The target is ribosome maturation factor RimM from Actinomycetota, possibly a single domain of it.

Target sequence: MNSSTDRGRVTVGRIGRPHGLRGEVTVLPDSDDPDRFAAGSTMLTDRGRTLVVAATSRYRDRGLIVRFEGVGDRDQAEALRGSILTVGADDRRLLDEGEFWPDDLVGLTAVSPEGRVLGVVTAVELGVGQHRIVVATPDGEDVLVPFVDDLVGDPEDGRIEIHRPAGLFDH

Starting minibinder sequence: QKPKKYKKPGPPFEKLSKEEQIRRLEKIMRGLNYLYLEVLEELDRVSPDDEEEIEKARKRLENIEARFERAARQLEEVKRQ

The two are predicted to dock like this:
């Protein structure tokens, strides 16, 4: 099956509105490749701008939230609105595969067993006999959780489950 | 309670390389931005007449934004080193 289409450019999505605090945008993908918007991927807009994905996450059923390198505030994000994203070569980077220890935990979303968002892991503290993770809550508190199997699951998909949050997060 | 299998801890933040400090702060900021968006989405679902719940969500957004801005200032300071 020969194709006469432009093999140097393939539409992979469209930029929507600004989202969040850091210059992120919504993107409606037009690609089944789960790695198309991985960090490090390079894209060209229909307006001639080259963009590099700094971070991406799922948004609702079919969308993504993407932060592009060099796009750091809402005004810059608004300037991208409506752009059509194309790729030539697929330039992927795997996300961090480092050790599963303190540095791998920071930035994870802490969730309850029911999936309720409890906060974000911001630090690991050394405790006597065991480490604790620090979870910053939406209410402005820091909750110290002992890093033990009974209380804390393994990281998965950017999340970490707190098995029994009652008593720790409700007071 | 059985402690999780433990690898040797990495160095404290102050002993990390400039690049590692930047990466750590960027991880924190991504997490805080996600948390902000979760609360914002919850606020979108609150009845406009539920003043108490709206105020709770606004306070939470304010708290998260303050932490995000603090991390952003730290990030700029590290980049200047």
């Amino acid at each position: 099956m020969n194709s006469s289409t432009d093999r140097g450019r393939v539409t992979v999505g469209r930029i929507g509105r600004p989202h969040g605090l850091r210059g992120e945008v919504t993107v409606l993908p037009d690609s089944d490749d789960p790695d198309r918007f991985a960090a490090g991927s390079t894209m060209l807009t229909d307006r001639g701008r080259t963009l590099v994905v700094a971070a991406t996450s799922r948004y609702r059923d079919r969308g993504l939230i993407v932060r592009f390198e060099g796009v750091g505030d809402r005004d810059q994000a608004e300037a991208l609105r409506g752009s059509i994203l194309t790729v030539g070569a697929d330039d992927r980077r795997l996300l961090d595969e480092g050790e599963f220890w303190p540095d791998d935990l920071v930035g994870l979303t802490a969730v309850s067993p029911e999936g309720r968002v409890l906060g974000v892991v911001t630090a690991v503290e050394l405790g006597v006999g065991q480490h604790r993770i620090v979870v910053a809550t939406p209410d402005g508190e820091d909750v110290l959780v002992p890093f033990v199997d009974d209380l804390v699951g393994d990281p998965e998909d950017g999340r970490i489950e707190i098995h029994r949050p009652a008593g720790l997060f409700d007071h | 309670q059985k402690p999780k299998k433990y690898k040797k801890p990495g160095p404290p933040f102050e002993k990390l390389s400039k690049e590692e400090q930047i990466r750590r702060l960027e991880k924190i900021m991504r997490g805080l931005n996600y948390l902000y968006l979760e609360v914002l989405e919850e606020l979108d679902r609150v009845s406009p007449d539920d003043e108490e719940e709206i105020e709770k969500a606004r306070k939470r957004l304010e708290n998260i934004e303050a932490r995000f801005e603090r991390a952003a200032r730290q990030l700029e300071e590290v980049k200047r080193q």

Every structure and binding effect described here is predicted by computation, not measured.

Trial 1 applies P3N/M29L to the starting design, and the calculation favors it. In the binder's N-terminal loop, P3 only grazes target F147 and V148, whereas N3 hydrogen-bonds to the backbone of target G129 and rests against Q130 as the binder settles slightly differently. Position 29, in helix 1, makes no lasting contact before or after. The new polar anchor is the likelier cause, though it is not tested alone. This variant becomes the current lead.

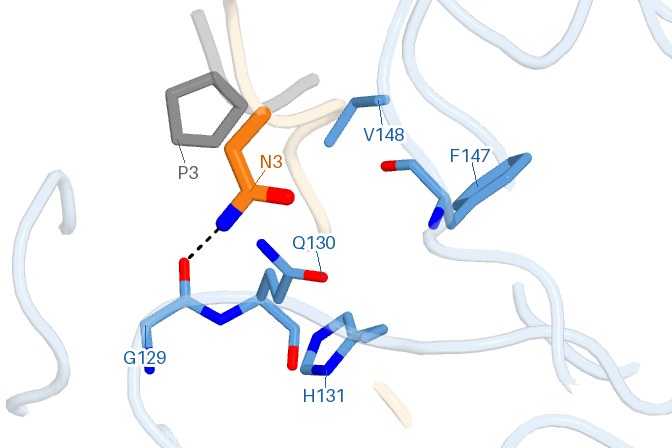
P3N near target G129, Q130, F147 and V148, with the old side chain gray, the new one orange and target residues blue. Only one of the repeated predictions is pictured each time, with dashes for its possible hydrogen bonds; some don't hold up in repeat predictions, and the text doesn't count them.

Trial 2, K4H/I28H, is strongly disfavored. Loop residue K4 forms salt bridges with target D149 and D154 and hydrogen bonds to the backbones of F147 and V152. H4, shorter and mostly uncharged, merely leans on target V148 and D150. In helix 1, position 28 trades contact with target V106 and T122 for D103 and D104, and the binder docks differently. Either change could be costly.

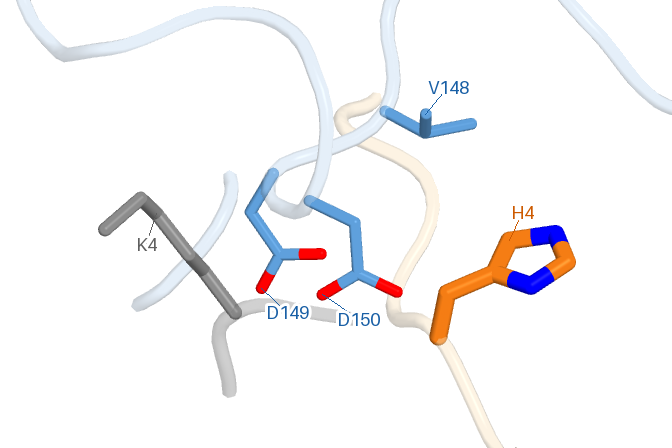
K4H beside target V148, D149 and D150.

In trial 3, the calculation goes heavily against K8E/R67E. In the current lead, loop residue K8 lies against target W101, near the like-charged R92, while R67 in helix 2 touches target A136 and pairs with D142. The variant cannot be placed reliably. A glutamate facing D142 would turn attraction into repulsion, a plausible cause.

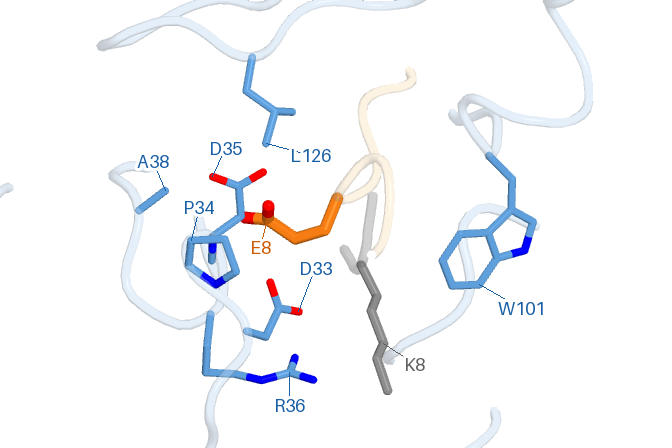
K8E with target W101, L126 and the D33 to R36 stretch.

Trial 4 brings K27Y/I28Q, also disfavored by a wide margin. Binder K27 engages target D103 through both charge and backbone, and K27 and I28 both cover target V106. The variant has no trustworthy docking, so its contacts are unknown. Losing the positive charge or making position 28 polar could each unseat helix 1.

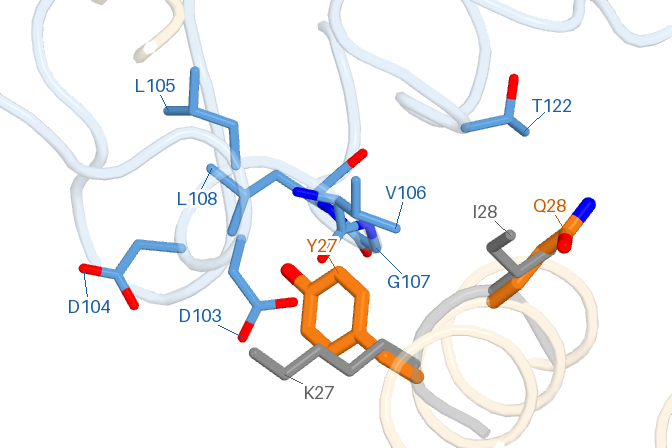
K27Y/I28Q near target D103, V106 and T122.

K5V/G31A, in trial 5, is sharply disfavored. Loop position 5 gives up contact with target E99 for a backbone hydrogen bond to G98. In helix 1, A31 presses on target G107 and V120, which glycine only skims. Meanwhile binder K4 loses target V152, and binder K27 loses V106. The added methyl may prop the helix away from the surface, but the pair leaves this unproven.

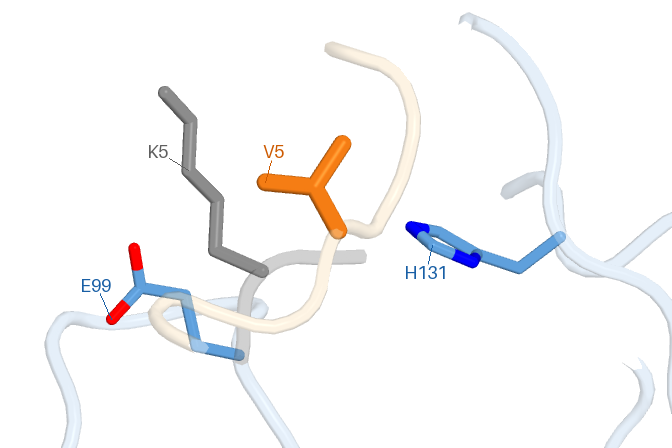
K5V with target E99 and H131.

Trial 6 tests E20K/E42Q, and the calculation is essentially indifferent. Both sites are in helix 1. Binder E20 sits near the like-charged target D103, but K20 forms no lasting partnership there, and position 42 stays clear of the target. Relieving that apparent repulsion brings no visible benefit, and the current lead stays.

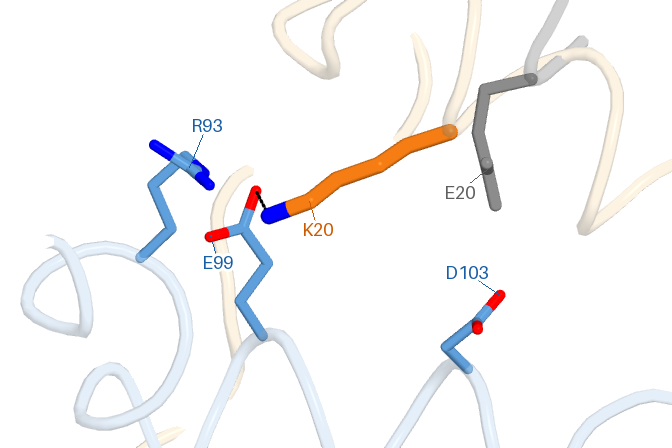
E20K near target R93, E99 and D103.

The calculation disfavors Y6F/K27R in trial 7. Loop residue Y6 nestles among target F100, P102, L105, H131 and F147, and F6 keeps these neighbors and adds V124. R27 retains the backbone hydrogen bond to target D103 but not the salt bridge. That loss, or the missing tyrosine hydroxyl, may outweigh the loop's new backbone bonds to target G98 and F100.

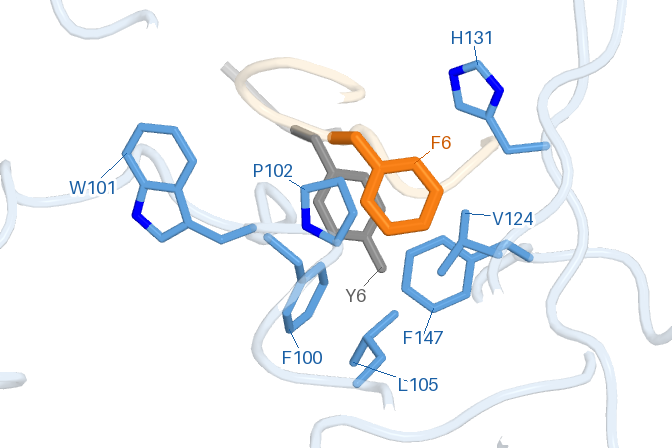
Y6F among target F100, P102, L105, V124, H131 and F147.

Trial 8, R23K/E42L, is disfavored too. Neither helix 1 position holds a persistent target contact before or after. The binder moves a little, its K4 leaving target V152 and its K8 leaving W101, but the mutated residues' own contacts offer no explanation.

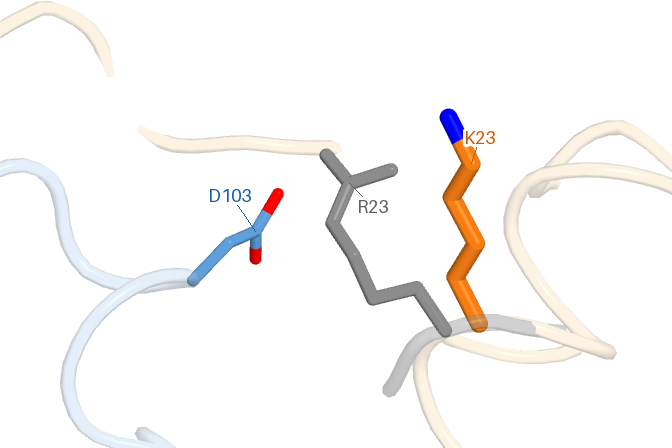
R23K near target D103.

Trial 9 introduces E20Q/Y34V, which the calculation favors. Q20 removes the negative charge near target D103, while position 34, further along helix 1, only brushes target T109 as either tyrosine or valine. Binder K7 picks up contact with target E99. Since removing the same charge did not visibly help in trial 6, the smaller residue at 34 may contribute, though the contacts do not show how. Both mutations enter the current lead.

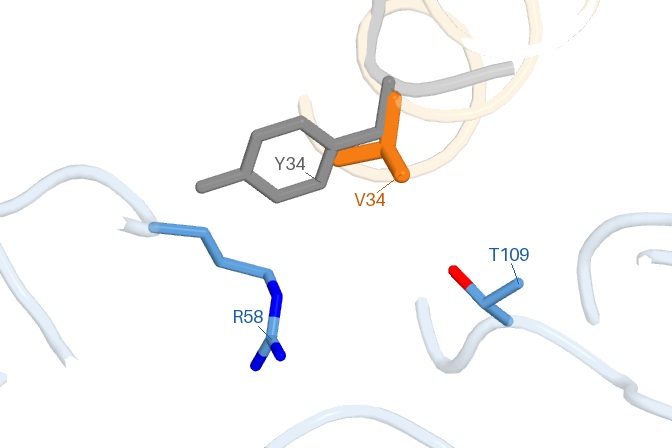
Y34V with target R58 and T109.

For trial 10, K5M/R24K comes out disfavored. Loop residue K5 is now only in glancing contact with target G98, and M5 has no regular partner. In helix 1, K24 still meets target V106 but lacks arginine's salt bridge to D103, and the binder repositions somewhat. The bridge is the most visible loss, which does not establish it as the cause.

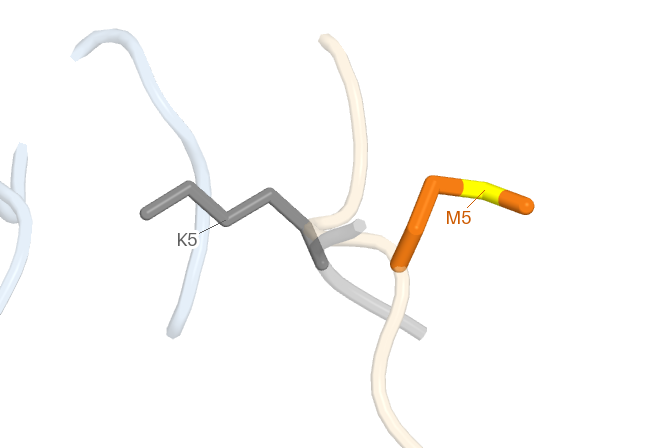
Close-up of K5M, with no target residue near enough to draw.

R60Q/R67M is heavily disfavored in trial 11. These helix 2 arginines pair with target D139 and D142, respectively. Q60 keeps contact with target P138 and offers D139 a neutral hydrogen bond, while M67 scarcely reaches A136 and T137. The binder shifts, and the result suggests that this acidic loop needs positive partners.

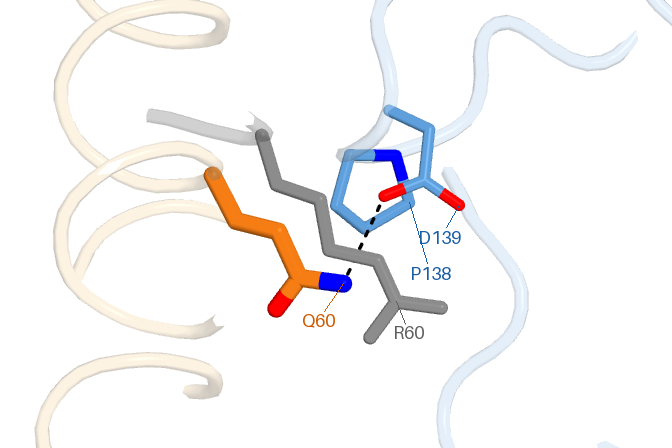
R60Q beside target P138 and D139.

Trial 12 combines K27R/R60Y and is disfavored by a large margin. R27 makes hydrogen bonds to the backbones of target D103 and V106, where K27 in the current lead simply touches V106. Y60 still covers target P138 and D139 but cannot form a salt bridge. The lost charge is a reasonable suspect, although K27R was also part of a disfavored pair in trial 7.

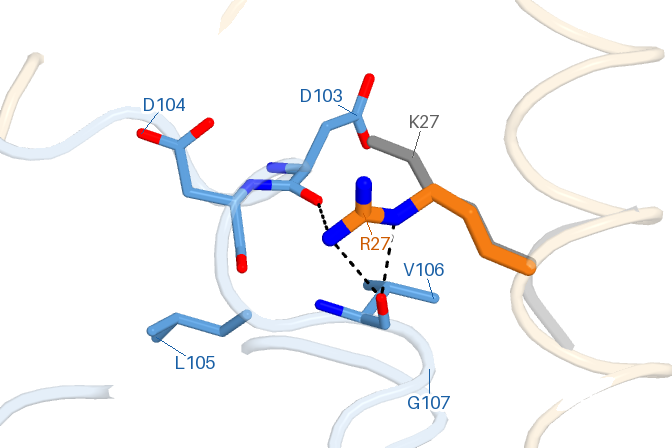
K27R along target D103 to G107.

With L35F/I64V, trial 13 is strongly disfavored. L35 in helix 1 and I64 in helix 2 both meet target P138. V64 keeps that contact, and the larger F35 spreads across target V117 to V120 and T137. However, the binder shifts: its V39 leaves P138, its R60 and N63 lose contacts with D139, and R60 approaches the like-charged target R116. The ring may be too bulky, gaining local contact at its neighbors' expense.

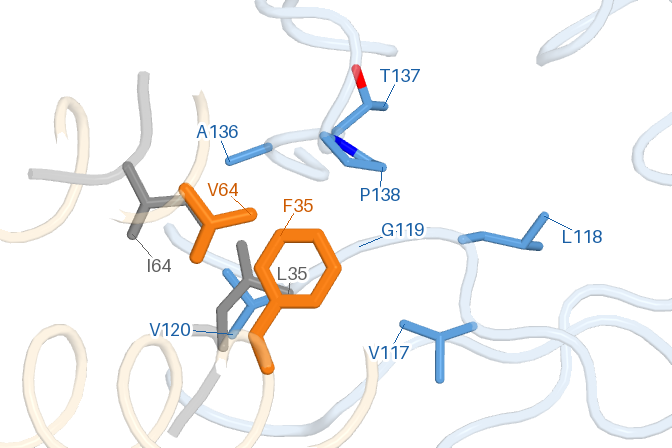
L35F/I64V near target V117 to V120 and A136 to P138.

In trial 14, the calculation weighs heavily against V34A/R67E, and no dependable complex emerges. Binder V34 has only a marginal contact with target T109 to lose, whereas R67E again sets an acid opposite target D142. This mutation is shared with trial 3, making it the likelier cause.

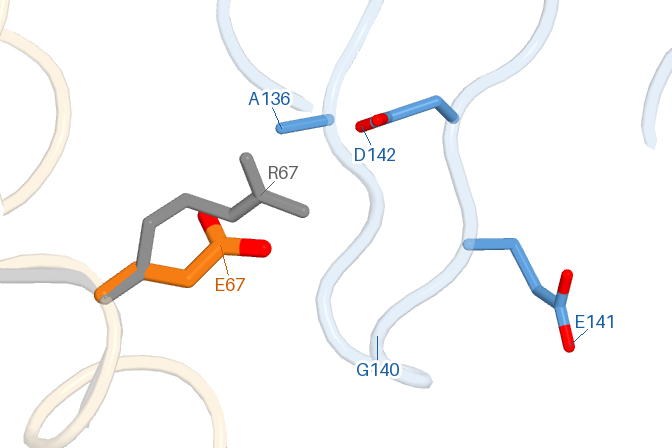
R67E with target A136, G140, E141 and D142.

Trial 15, V34L/R67G, is likewise strongly disfavored, with its placement unresolved. Position 34 grows this time, while glycine removes the side chain that reaches target A136 and D142 and may loosen helix 2. Large losses with glutamate, methionine and glycine at 67 suggest that the arginine itself matters, although each came with another mutation.

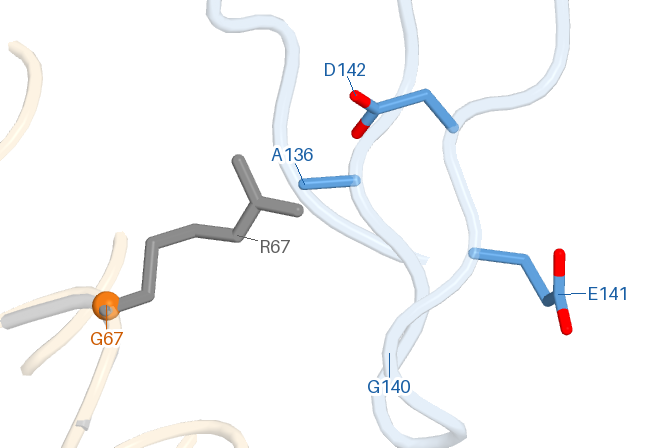
R67G with target A136, G140, E141 and D142.

The calculation disfavors trial 16, L16K/R60A. Binder loop position 16 has no sustained target contact in either form. A60 still touches target P138 but gives up D139, and binder K7 comes off target W101 as the complex adjusts. Like glutamine and tyrosine, alanine lacks the positive charge, consistent with a useful salt bridge at 60.

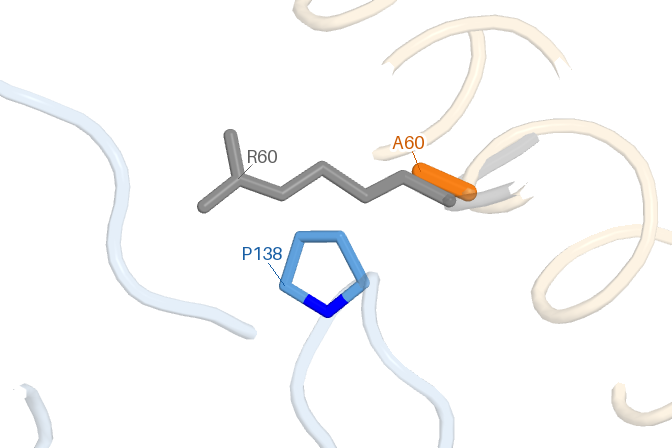
R60A beside target P138.

Trial 17 makes K7A/G10P in the N-terminal loop and is favored. A7 drops lysine's contact with target E99 and keeps W101, while its backbone now hydrogen-bonds to target R93 and F100. P10 sits against target P102, V124 and L126, where glycine made little contact. Binder Y6 also gains hydrogen bonds to the backbones of target E125 and R132. Proline may both fill a hydrophobic patch and stiffen the loop, but the credit belongs to the pair, which joins the current lead.

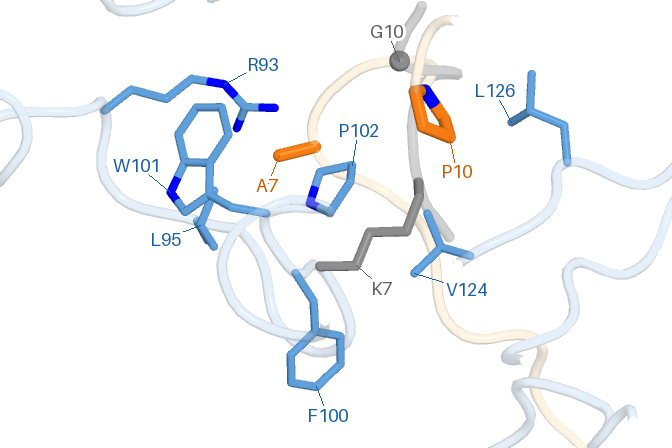
K7A/G10P among target R93, F100, W101, P102, V124 and L126.

Trial 18, R24Q/V46A, is neither favored nor disfavored to any real extent. Q24 loses the salt bridge to target D103 and only skirts V106, while binder loop position 46 remains off the interface. The bridge therefore looks dispensable in this background, which cautions against blaming it alone for trial 10. The current lead is kept.

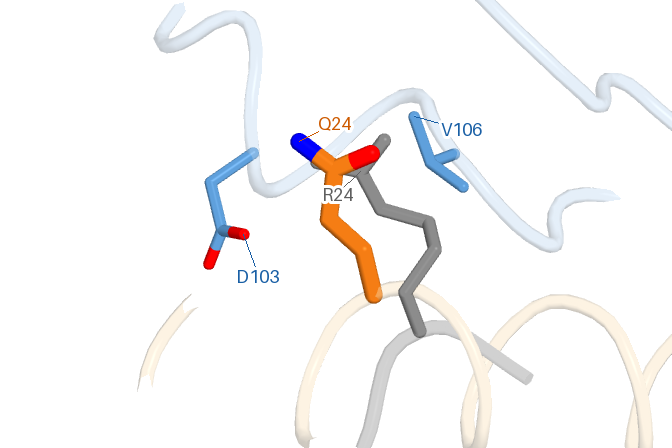
R24Q near target D103 and V106.

The best design overall is that of trial 17, carrying P3N/K7A/G10P/E20Q/M29L/Y34V. The calculation favors it strongly over the start and models its interface with confidence.

Final sequence: QKNKKYAKPPPPFEKLSKEQQIRRLEKILRGLNVLYLEVLEELDRVSPDDEEEIEKARKRLENIEARFERAARQLEEVKRQ

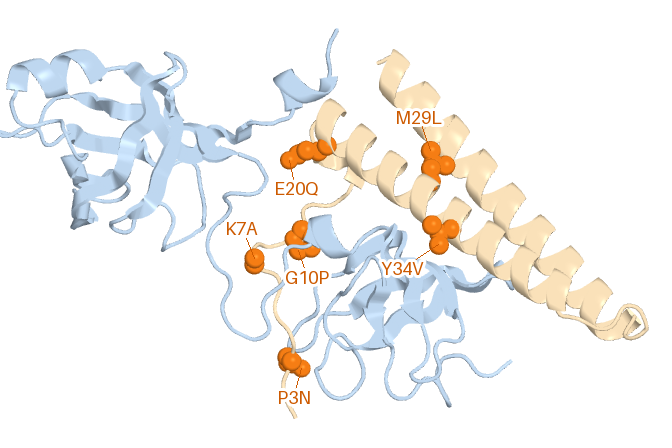
The final complex, with the target pale blue, the binder pale orange and side chains that differ from the start as orange spheres.

For this target, the predictions favor an N-terminal binder loop held by backbone hydrogen bonds and a few well-matched side chains. These are a polar N3 at target G129, a long, positive K4 between target D149 and D154, and Y6 in the pocket lined by target P102, L105, H131 and F147, where it also bonds to the backbone. A small residue at 7 together with proline at 10 suits the surface from target F100 to L126.

On helix 1, the predictions favor keeping lysine at 27 by target D103, glycine at 31, and aliphatic I28 and L35 against target V106 and P138, respectively. On helix 2, they favor arginines at 60 and 67 facing target D139 and D142, with I64 beside P138. Positions 20, 24 and 46 appear more tolerant.

Because every mutation was tested in a pair, these assignments remain inferences. The changes to avoid, as predicted, are removing or reversing the positive charges at 4, 60 and 67, putting a polar residue at 28, and adding bulk at 31 or 35, even where it creates new contacts.